The target is a STAS/SEC14 domain-containing protein from Asticcacaulis.

Target sequence: MPSELFKLSVDHDLKLISMRLKGSEASAYYVDRMLAGYDGIDAPCLYDWLLDYRQFSGIIEGQDVERLAQHWRDLADGQSAGSKIAVVTDDVLTPARANAFRHLFPKDEIRTFHDLNTALVWLKHIDVGR

Starting nanobody, numbered sequentially along its chain: QVQLVESGGGLVQPGGSLRLSCAASGFTVSNYNMAWFRQAPGKEREGVSWLNRDGGTTTYVDSVKDRFTISRHNANNTVYLQMNMLKPEDTAIYYCAATYFPPEEPEDDDADYWGQGTQVTVSS

The two are predicted to dock like this:
Amino acid sequence: MPSELFKLSVDHDLKLISMRLKGSEASAYYVDRMLAGYDGIDAPCLYDWLLDYRQFSGIIEGQDVERLAQHWRDLADGQSAGSKIAVVTDDVLTPARANAFRHLFPKDEIRTFHDLNTALVWLKHIDVGR
Amino acid sequence: QVQLVESGGGLVQPGGSLRLSCAASGFTVSNYNMAWFRQAPGKEREGVSWLNRDGGTTTYVDSVKDRFTISRHNANNTVYLQMNMLKPEDTAIYYCAATYFPPEEPEDDDADYWGQGTQVTVSS
């Protein structure tokens, strides 16, 4: 049974956009779908993001990260104090890659996690009793 | 550390009942879609029952409708599967699963967390 290479889940009550990437398609394939995801949401700059990369074995190229960042800055101009962006990964190199692109998202807080539940706790969108 | 632990399996005669339990630790069950899957010898794992995180909407595969009931008890962070009127074809290893992203199809087994499974054997 084929698995979808990109899944999107939006929770408007929690103001959370969640995305899961699978496989190793070209960088633009995923970024185009990420951009389409938040173009379908009113005021997406008010949302936090969860990016689940645990089944992703590709690379998001720098030029495509720059496309995301520019689009995000255009949407957030004068409208947002910043968003939390959680990246969930089993890969040991993804934290370093995320840090290398942090400067493109200066108003946002990006953190990497090895576990989906820990990321959701940090986003303050689930109850953990802490 | 996230963990799902199933219990309550065993040997039962046709027509009998069993209640399976799935105790979760490291996360709150009401934040996830919870499901039971089963795998009979020589067959692919299949979905049996689903409980959506949105307030407990439940779904069942046709072969177990009106015989199985999924439920959630938030105070002890446990999900149950009450299985009544058991048949030999219900014999399988039963697995508890937690899914954050909704499945595209009922048989989609792309869950975020899985238990180890508990054996149910229905034998005359």

All structures and binding effects described here were computed, not measured.

The first mutant of the binder, Gly26Asp + Asp112Ser + Tyr113Ala, was predicted to diminish binding sharply. In the starting design, Gly26 in CDR1 hydrogen-bonded through its backbone to target Asn117. In CDR3, Asp112 formed a salt bridge with target Arg54, and Tyr113 hydrogen-bonded to target Asp115 and the Asn117 backbone. The mutant could not be placed reliably on the target, so the loss of these polar links is only a plausible explanation.

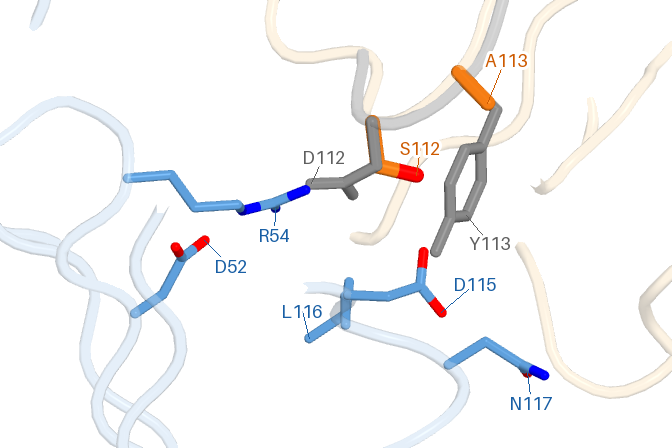
Asp112Ser + Tyr113Ala laid onto the starting pose, with old side chains in gray, new ones in orange, and target residues including Arg54, Asp115 and Asn117 in blue. Throughout, dashed lines are the polar contacts of just the one model drawn; some don't hold up in repeat predictions, and the text doesn't count them.

With Asn31Gln + Asp54Asn, predicted affinity stayed about level, and the starting design was kept. Neither original residue had a steady partner. The longer Gln31 in CDR1 reached target Ile126, while Asn54 in CDR2 still made no lasting contact. An added contact need not translate into an overall gain.

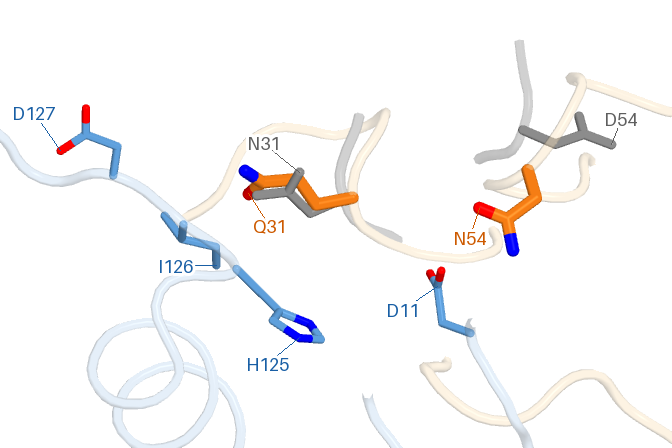
Asn31Gln + Asp54Asn, shown with target Asp11, His125, Ile126 and Asp127.

Tyr32Arg + Glu104Ser made computed binding go down. Arg32 in CDR1 kept the tyrosine's hydrogen bond to target Asn117. In CDR3, Ser104 replaced a like-charge encounter with target Glu4 by a hydrogen bond, and binder Arg53 gained a salt bridge to target Asp11. These contacts look favorable and do not explain the decline.

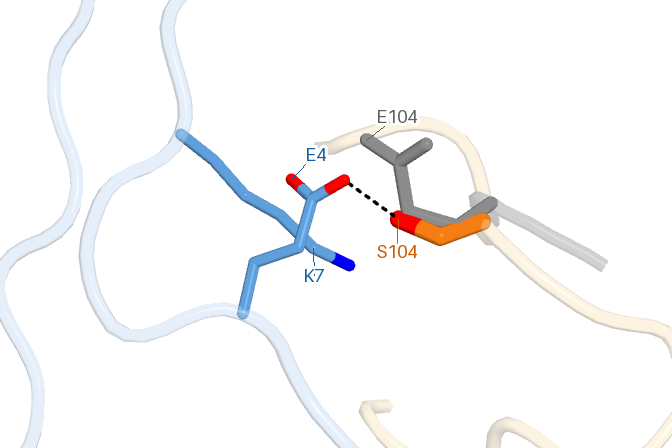
Glu104Ser, shown with target Glu4 and Lys7.

For Tyr32Ala + Asp108Glu, predicted affinity fell. Tyr32 had hydrogen-bonded to target Asn117, and Asp108 in CDR3 had paired with target Lys7. An alanine side chain cannot form that hydrogen bond, and glutamate holds its charge farther out than aspartate. Either could have mattered, but no dependable model of the complex emerged.

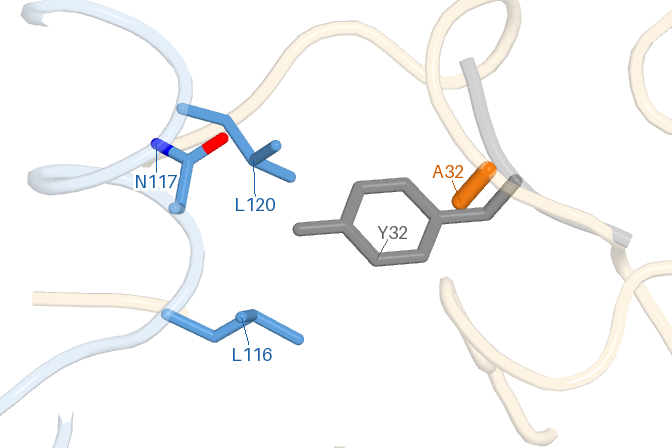
Tyr32Ala, shown with target Leu116, Asn117 and Leu120.

Phe101Pro + Tyr113Arg decreased predicted affinity steeply. Phe101 in CDR3 had rested on the target's strands, against Lys7, Ser9, Ser18, Met19, Arg20 and Asp52. Proline offers less surface and constrains the backbone, while arginine may not reproduce the hydrogen bonds of Tyr113. The mutant's position on the target was uncertain, so both explanations remain inferences.

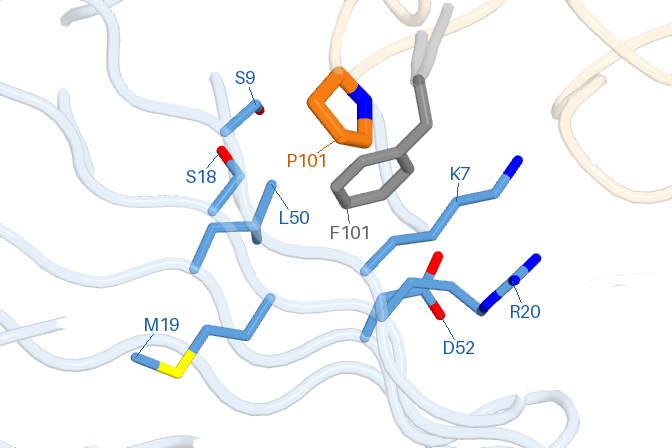
Phe101Pro, shown with target residues including Lys7, Ser9, Ser18 and Arg20.

Asp54Asn + Tyr100Trp was predicted to boost binding greatly, and this mutant became the best design so far. Tyr100 in CDR3 had touched target Leu116 and Leu120 and hydrogen-bonded to Ser18. Trp100 retained that bond while spreading across target Leu14, Leu16, Leu120 and Ile126. An indole suits such a site, offering a broad nonpolar face together with a hydrogen-bond donor.

Binder Asn54 only grazed target Asp11, but its neighbor Arg53 gained a salt bridge to that residue. Since Asp54Asn had appeared in a neutral mutant, the tryptophan is the likelier source of the gain, although it was not tested alone. Both mutations were carried forward.

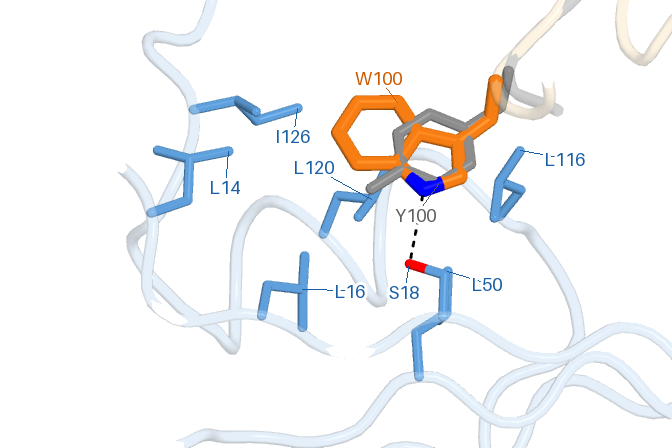
Tyr100Trp, shown with target residues including Leu14, Leu16, Ser18, Leu120 and Ile126.

When Asn31Gln + Tyr32Trp + Asn52Arg was added, predicted affinity rose, and all three mutations entered the best design so far. Tyr32 had lain against target Asn117 and Leu120. Trp32 gave up the hydrogen bond to Asn117 but extended that coverage to Leu116 and Ile126. Gln31 kept the contact that Asn31 now had with target Ile126 and added a hydrogen bond to the Asp127 backbone. Position 52 in CDR2 had no steady partner before or after. Fuller burial of the nonpolar patch may have helped, but the contributions cannot be separated.

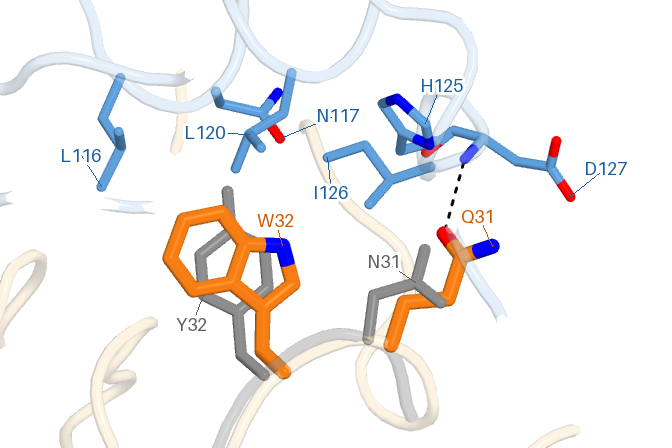
Tyr32Trp + Asn31Gln, shown with target residues including Leu116, Leu120, Ile126 and Asp127.

With Gly26Gln + Asp112Ile, computed binding went down sharply. In the best design so far, Asp112 formed salt bridges with target Arg20 and Arg54, despite lying near the like charge of target Asp52. Ile112 retained only the contact with target Leu116. Gln26, meanwhile, hydrogen-bonded through its backbone to target Arg130 instead of Asn117. Lost charge pairing and an altered CDR1 are both plausible costs.

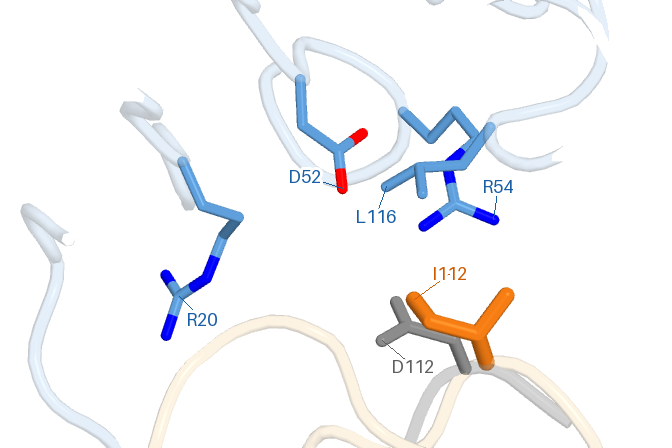
Asp112Ile, shown with target Arg20, Asp52, Arg54 and Leu116.

Phe27Tyr + Trp100Tyr + Asp110Tyr produced a large fall in predicted affinity. Tyr100 contacted target Leu50, Leu120 and His125, abandoning the tryptophan's contacts with Leu14, Leu16, Ser18 and Ile126. Asp110 in CDR3 had paired with target Lys7, Arg20 and Lys22; Tyr110 leaned on target Arg20 and Gln55 and hydrogen-bonded to Arg54, but offered no countercharge. Position 27 in CDR1 stayed peripheral. Both nonpolar fit and electrostatics probably suffered.

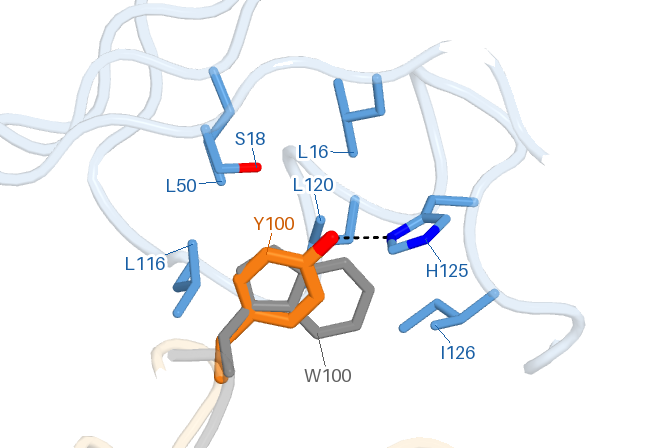
Trp100Tyr, shown with target residues including Leu16, Leu50, Leu120 and His125.

Gly26Asp + Arg53Pro + Asp108Ile was predicted to diminish binding. Asp26 preserved the backbone hydrogen bond to target Asn117. Pro53 in CDR2 and Ile108, however, found no steady partners, removing the salt bridges to target Asp11 and Lys7, respectively. Binder Asp110 also lost its pairing with target Arg20. New hydrogen bonds elsewhere apparently did not compensate.

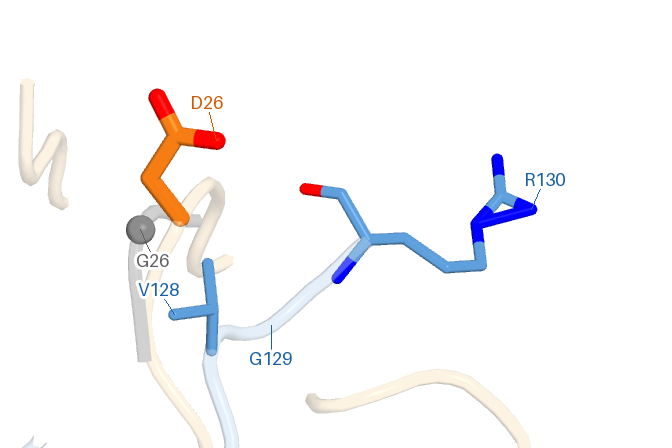
Gly26Asp, shown with target Val128, Gly129 and Arg130.

For Phe101Thr + Asp110Ser, predicted affinity decreased greatly. Where the phenyl ring had covered the target's strands from Lys7 to Ser9 and Ser18 to Arg20, Thr101 merely brushed Ser9. Ser110 kept none of the aspartate's salt bridges. These small polar side chains seem to have lacked the surface needed at one position and the charge needed at the other.

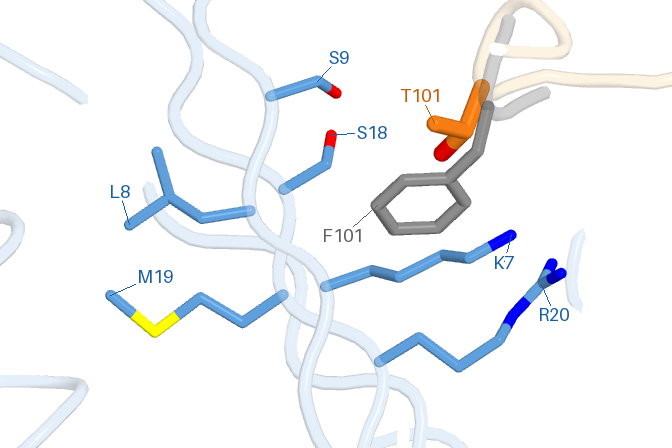
Phe101Thr, shown with target Lys7 to Ser9 and Ser18 to Arg20.

Thr28Trp + Trp32Ser sent computed binding far down. Trp28 in CDR1 settled against target Asp127 and Gly129, which threonine had only skimmed. Ser32 lost the tryptophan's hold on target Leu116, Asn117, Leu120 and Ile126, and binder Trp100 lost target Leu14 and Ile126. This suggests that a large ring on the target's loop cannot stand in for one on its nonpolar patch.

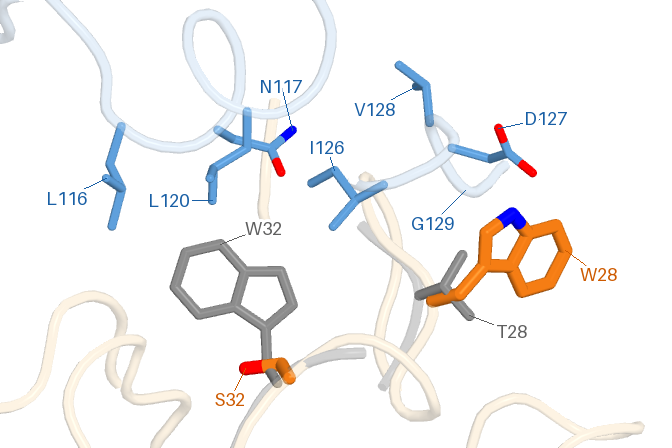
Trp32Ser + Thr28Trp, shown with target residues including Leu116, Leu120, Asp127 and Gly129.

With Glu104Phe + Tyr113Leu, predicted affinity fell. Glu104 no longer had a steady partner, whereas Phe104 lay against target Glu4 and Lys7. Leu113, which has no hydroxyl, lost the tyrosine's hydrogen bonds to target Asp115 and Asn117. Binder Gly26 and Trp32 also let go of Asn117, so disruption around this residue may have outweighed the new packing.

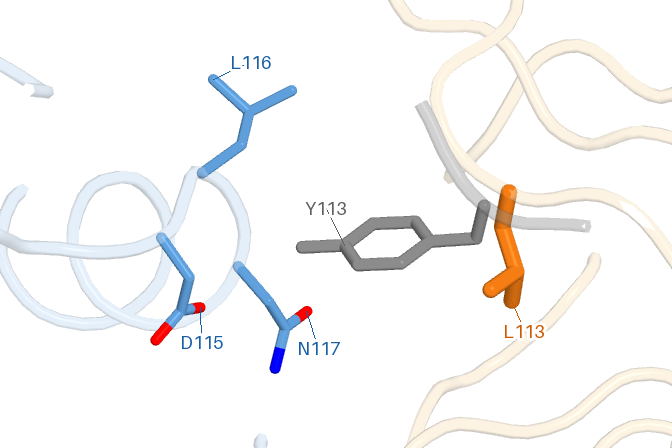
Tyr113Leu, shown with target Asp115, Leu116 and Asn117.

Arg53Glu + Phe101Lys + Glu104Thr decreased predicted affinity. Reversing the charge at position 53 removed its salt bridge to target Asp11. Lys101 took over that partner but gave up the phenylalanine's broad contact with the strands, and Thr104 scarcely reached target Lys7. Relocating an ion pair probably did little to repay the lost aromatic surface.

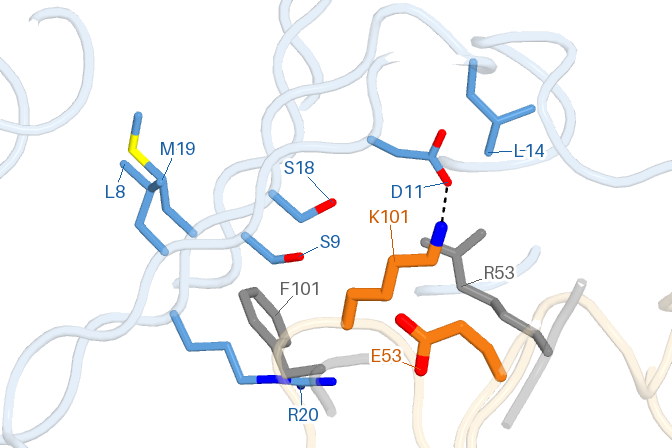
Phe101Lys + Arg53Glu, shown with target residues including Ser9, Asp11, Ser18 and Arg20.

Gly26Ala + Trp100Arg was predicted to diminish binding severely. Ala26 maintained the backbone hydrogen bond to target Asn117, but Arg100 kept only target Leu120 from among the tryptophan's partners. A charged guanidinium group is costly to bury among leucines, which offers a likely explanation, though a cost from replacing the flexible glycine cannot be excluded.

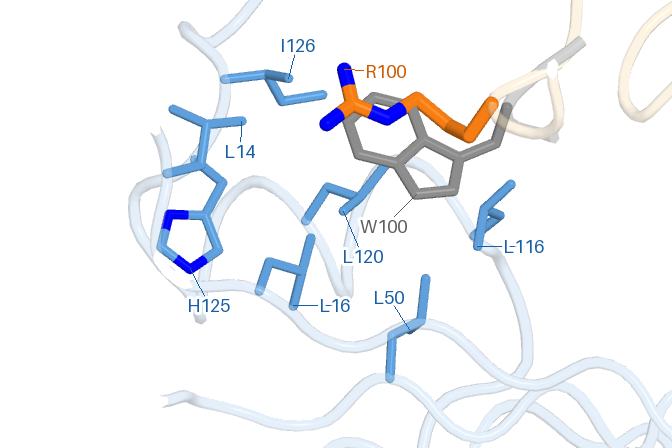
Trp100Arg, shown with target residues including Leu14, Leu16, Leu120 and Ile126.

After Phe101Glu + Pro102Thr, computed binding went down steeply. Glu101 exchanged the ring's packing for a hydrogen bond to target Ser9, and Thr102 in CDR3 lost the proline's faint contact with that serine. Binder Trp100 also lost its bond to target Ser18, and Asp108 its salt bridge to target Lys7, suggesting that the disturbance spread along the loop.

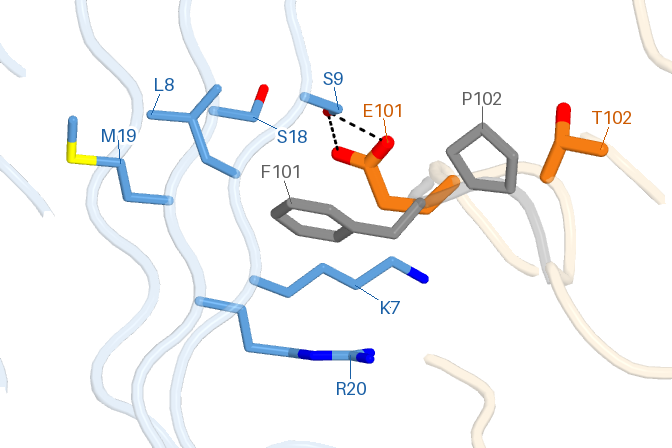
Phe101Glu + Pro102Thr, shown with target Lys7 to Ser9 and Ser18 to Arg20.

Gly26Asn + Phe27Tyr + Asp112Asn brought a large decrease in predicted affinity. Asn26 lost the backbone hydrogen bond to target Asn117, and position 27 remained marginal. Asn112 still touched target Leu116 but could not form salt bridges with Arg20 and Arg54. Because asparagine resembles aspartate in shape, this hints that charge matters at position 112. However, every mutant that changed Asp112 also changed Gly26.

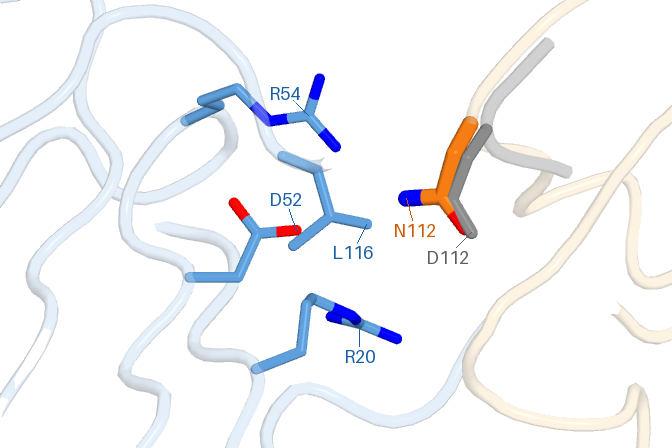
Asp112Asn, shown with target Arg20, Asp52, Arg54 and Leu116.

For Thr28Lys + Phe101Trp, predicted affinity fell. Lys28 turned a glancing contact with target Asp127 into a salt bridge, and Trp101 kept the phenylalanine's partners while adding a hydrogen bond to target Asp52. Elsewhere, however, binder Asp108 and Asp110 both lost target Lys7, and Trp100 traded target Leu14 for Leu50 and Leu116. The bulkier ring may have shifted CDR3, showing why local gains must be weighed against the whole interface.

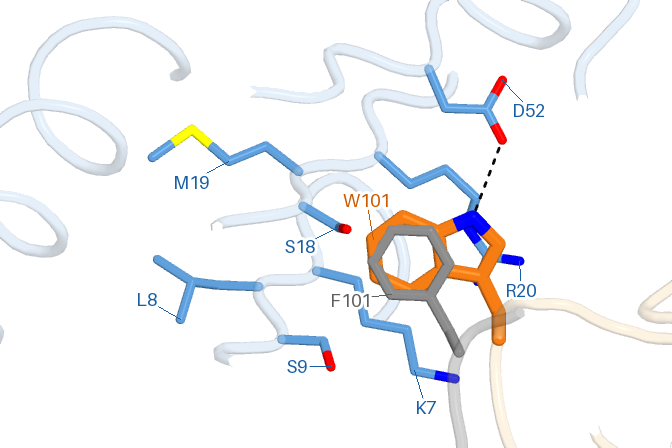
Phe101Trp, shown with target residues including Lys7, Ser18, Arg20 and Asp52.

The best design overall carried Asn31Gln + Tyr32Trp + Asn52Arg + Asp54Asn + Tyr100Trp. Its predicted affinity was far above that of the starting nanobody, and its interface was modelled with moderate confidence.

Final sequence: QVQLVESGGGLVQPGGSLRLSCAASGFTVSQWNMAWFRQAPGKEREGVSWLRRNGGTTTYVDSVKDRFTISRHNANNTVYLQMNMLKPEDTAIYYCAATWFPPEEPEDDDADYWGQGTQVTVSS

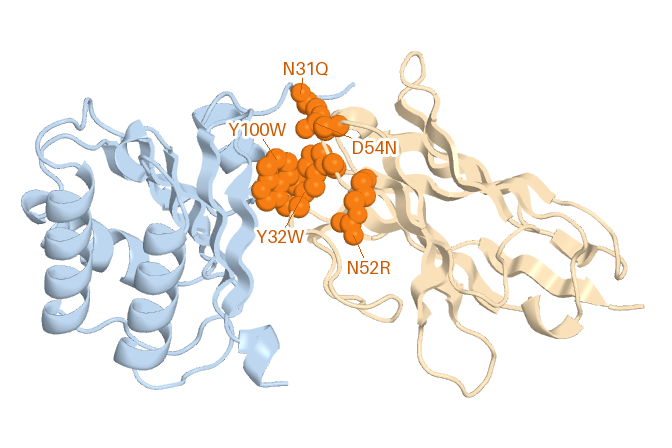
The whole final complex, with the target in pale blue, the binder in pale orange and the side chains that differ from the start as orange spheres.

Against this target, the predictions favor an aromatic core with polar and charged partners around it. They favor tryptophan at binder positions 100 and 32, together covering target Leu14, Leu16, Leu116, Leu120 and Ile126, and phenylalanine at 101 lying on the strands. Aspartates at 108, 110 and 112 complement the target's basic Lys7, Arg20, Lys22 and Arg54, while binder Arg53 pairs with target Asp11. Binder Gly26 and Tyr113 supply hydrogen bonds around target Asn117, and Gln31 reaches the backbone of target Asp127. Binder Arg52 and Asn54 were carried along without a clear direct role.

The predictions argue against small or charged residues in the aromatic core, against neutralizing those CDR3 aspartates, and against trading established contacts for new ones at peripheral positions such as 28 and 104. Even the mutant with a larger aromatic ring at 101 fared worse. Because the mutations were always made in groups, this overall pattern is better supported than the preference at any single position.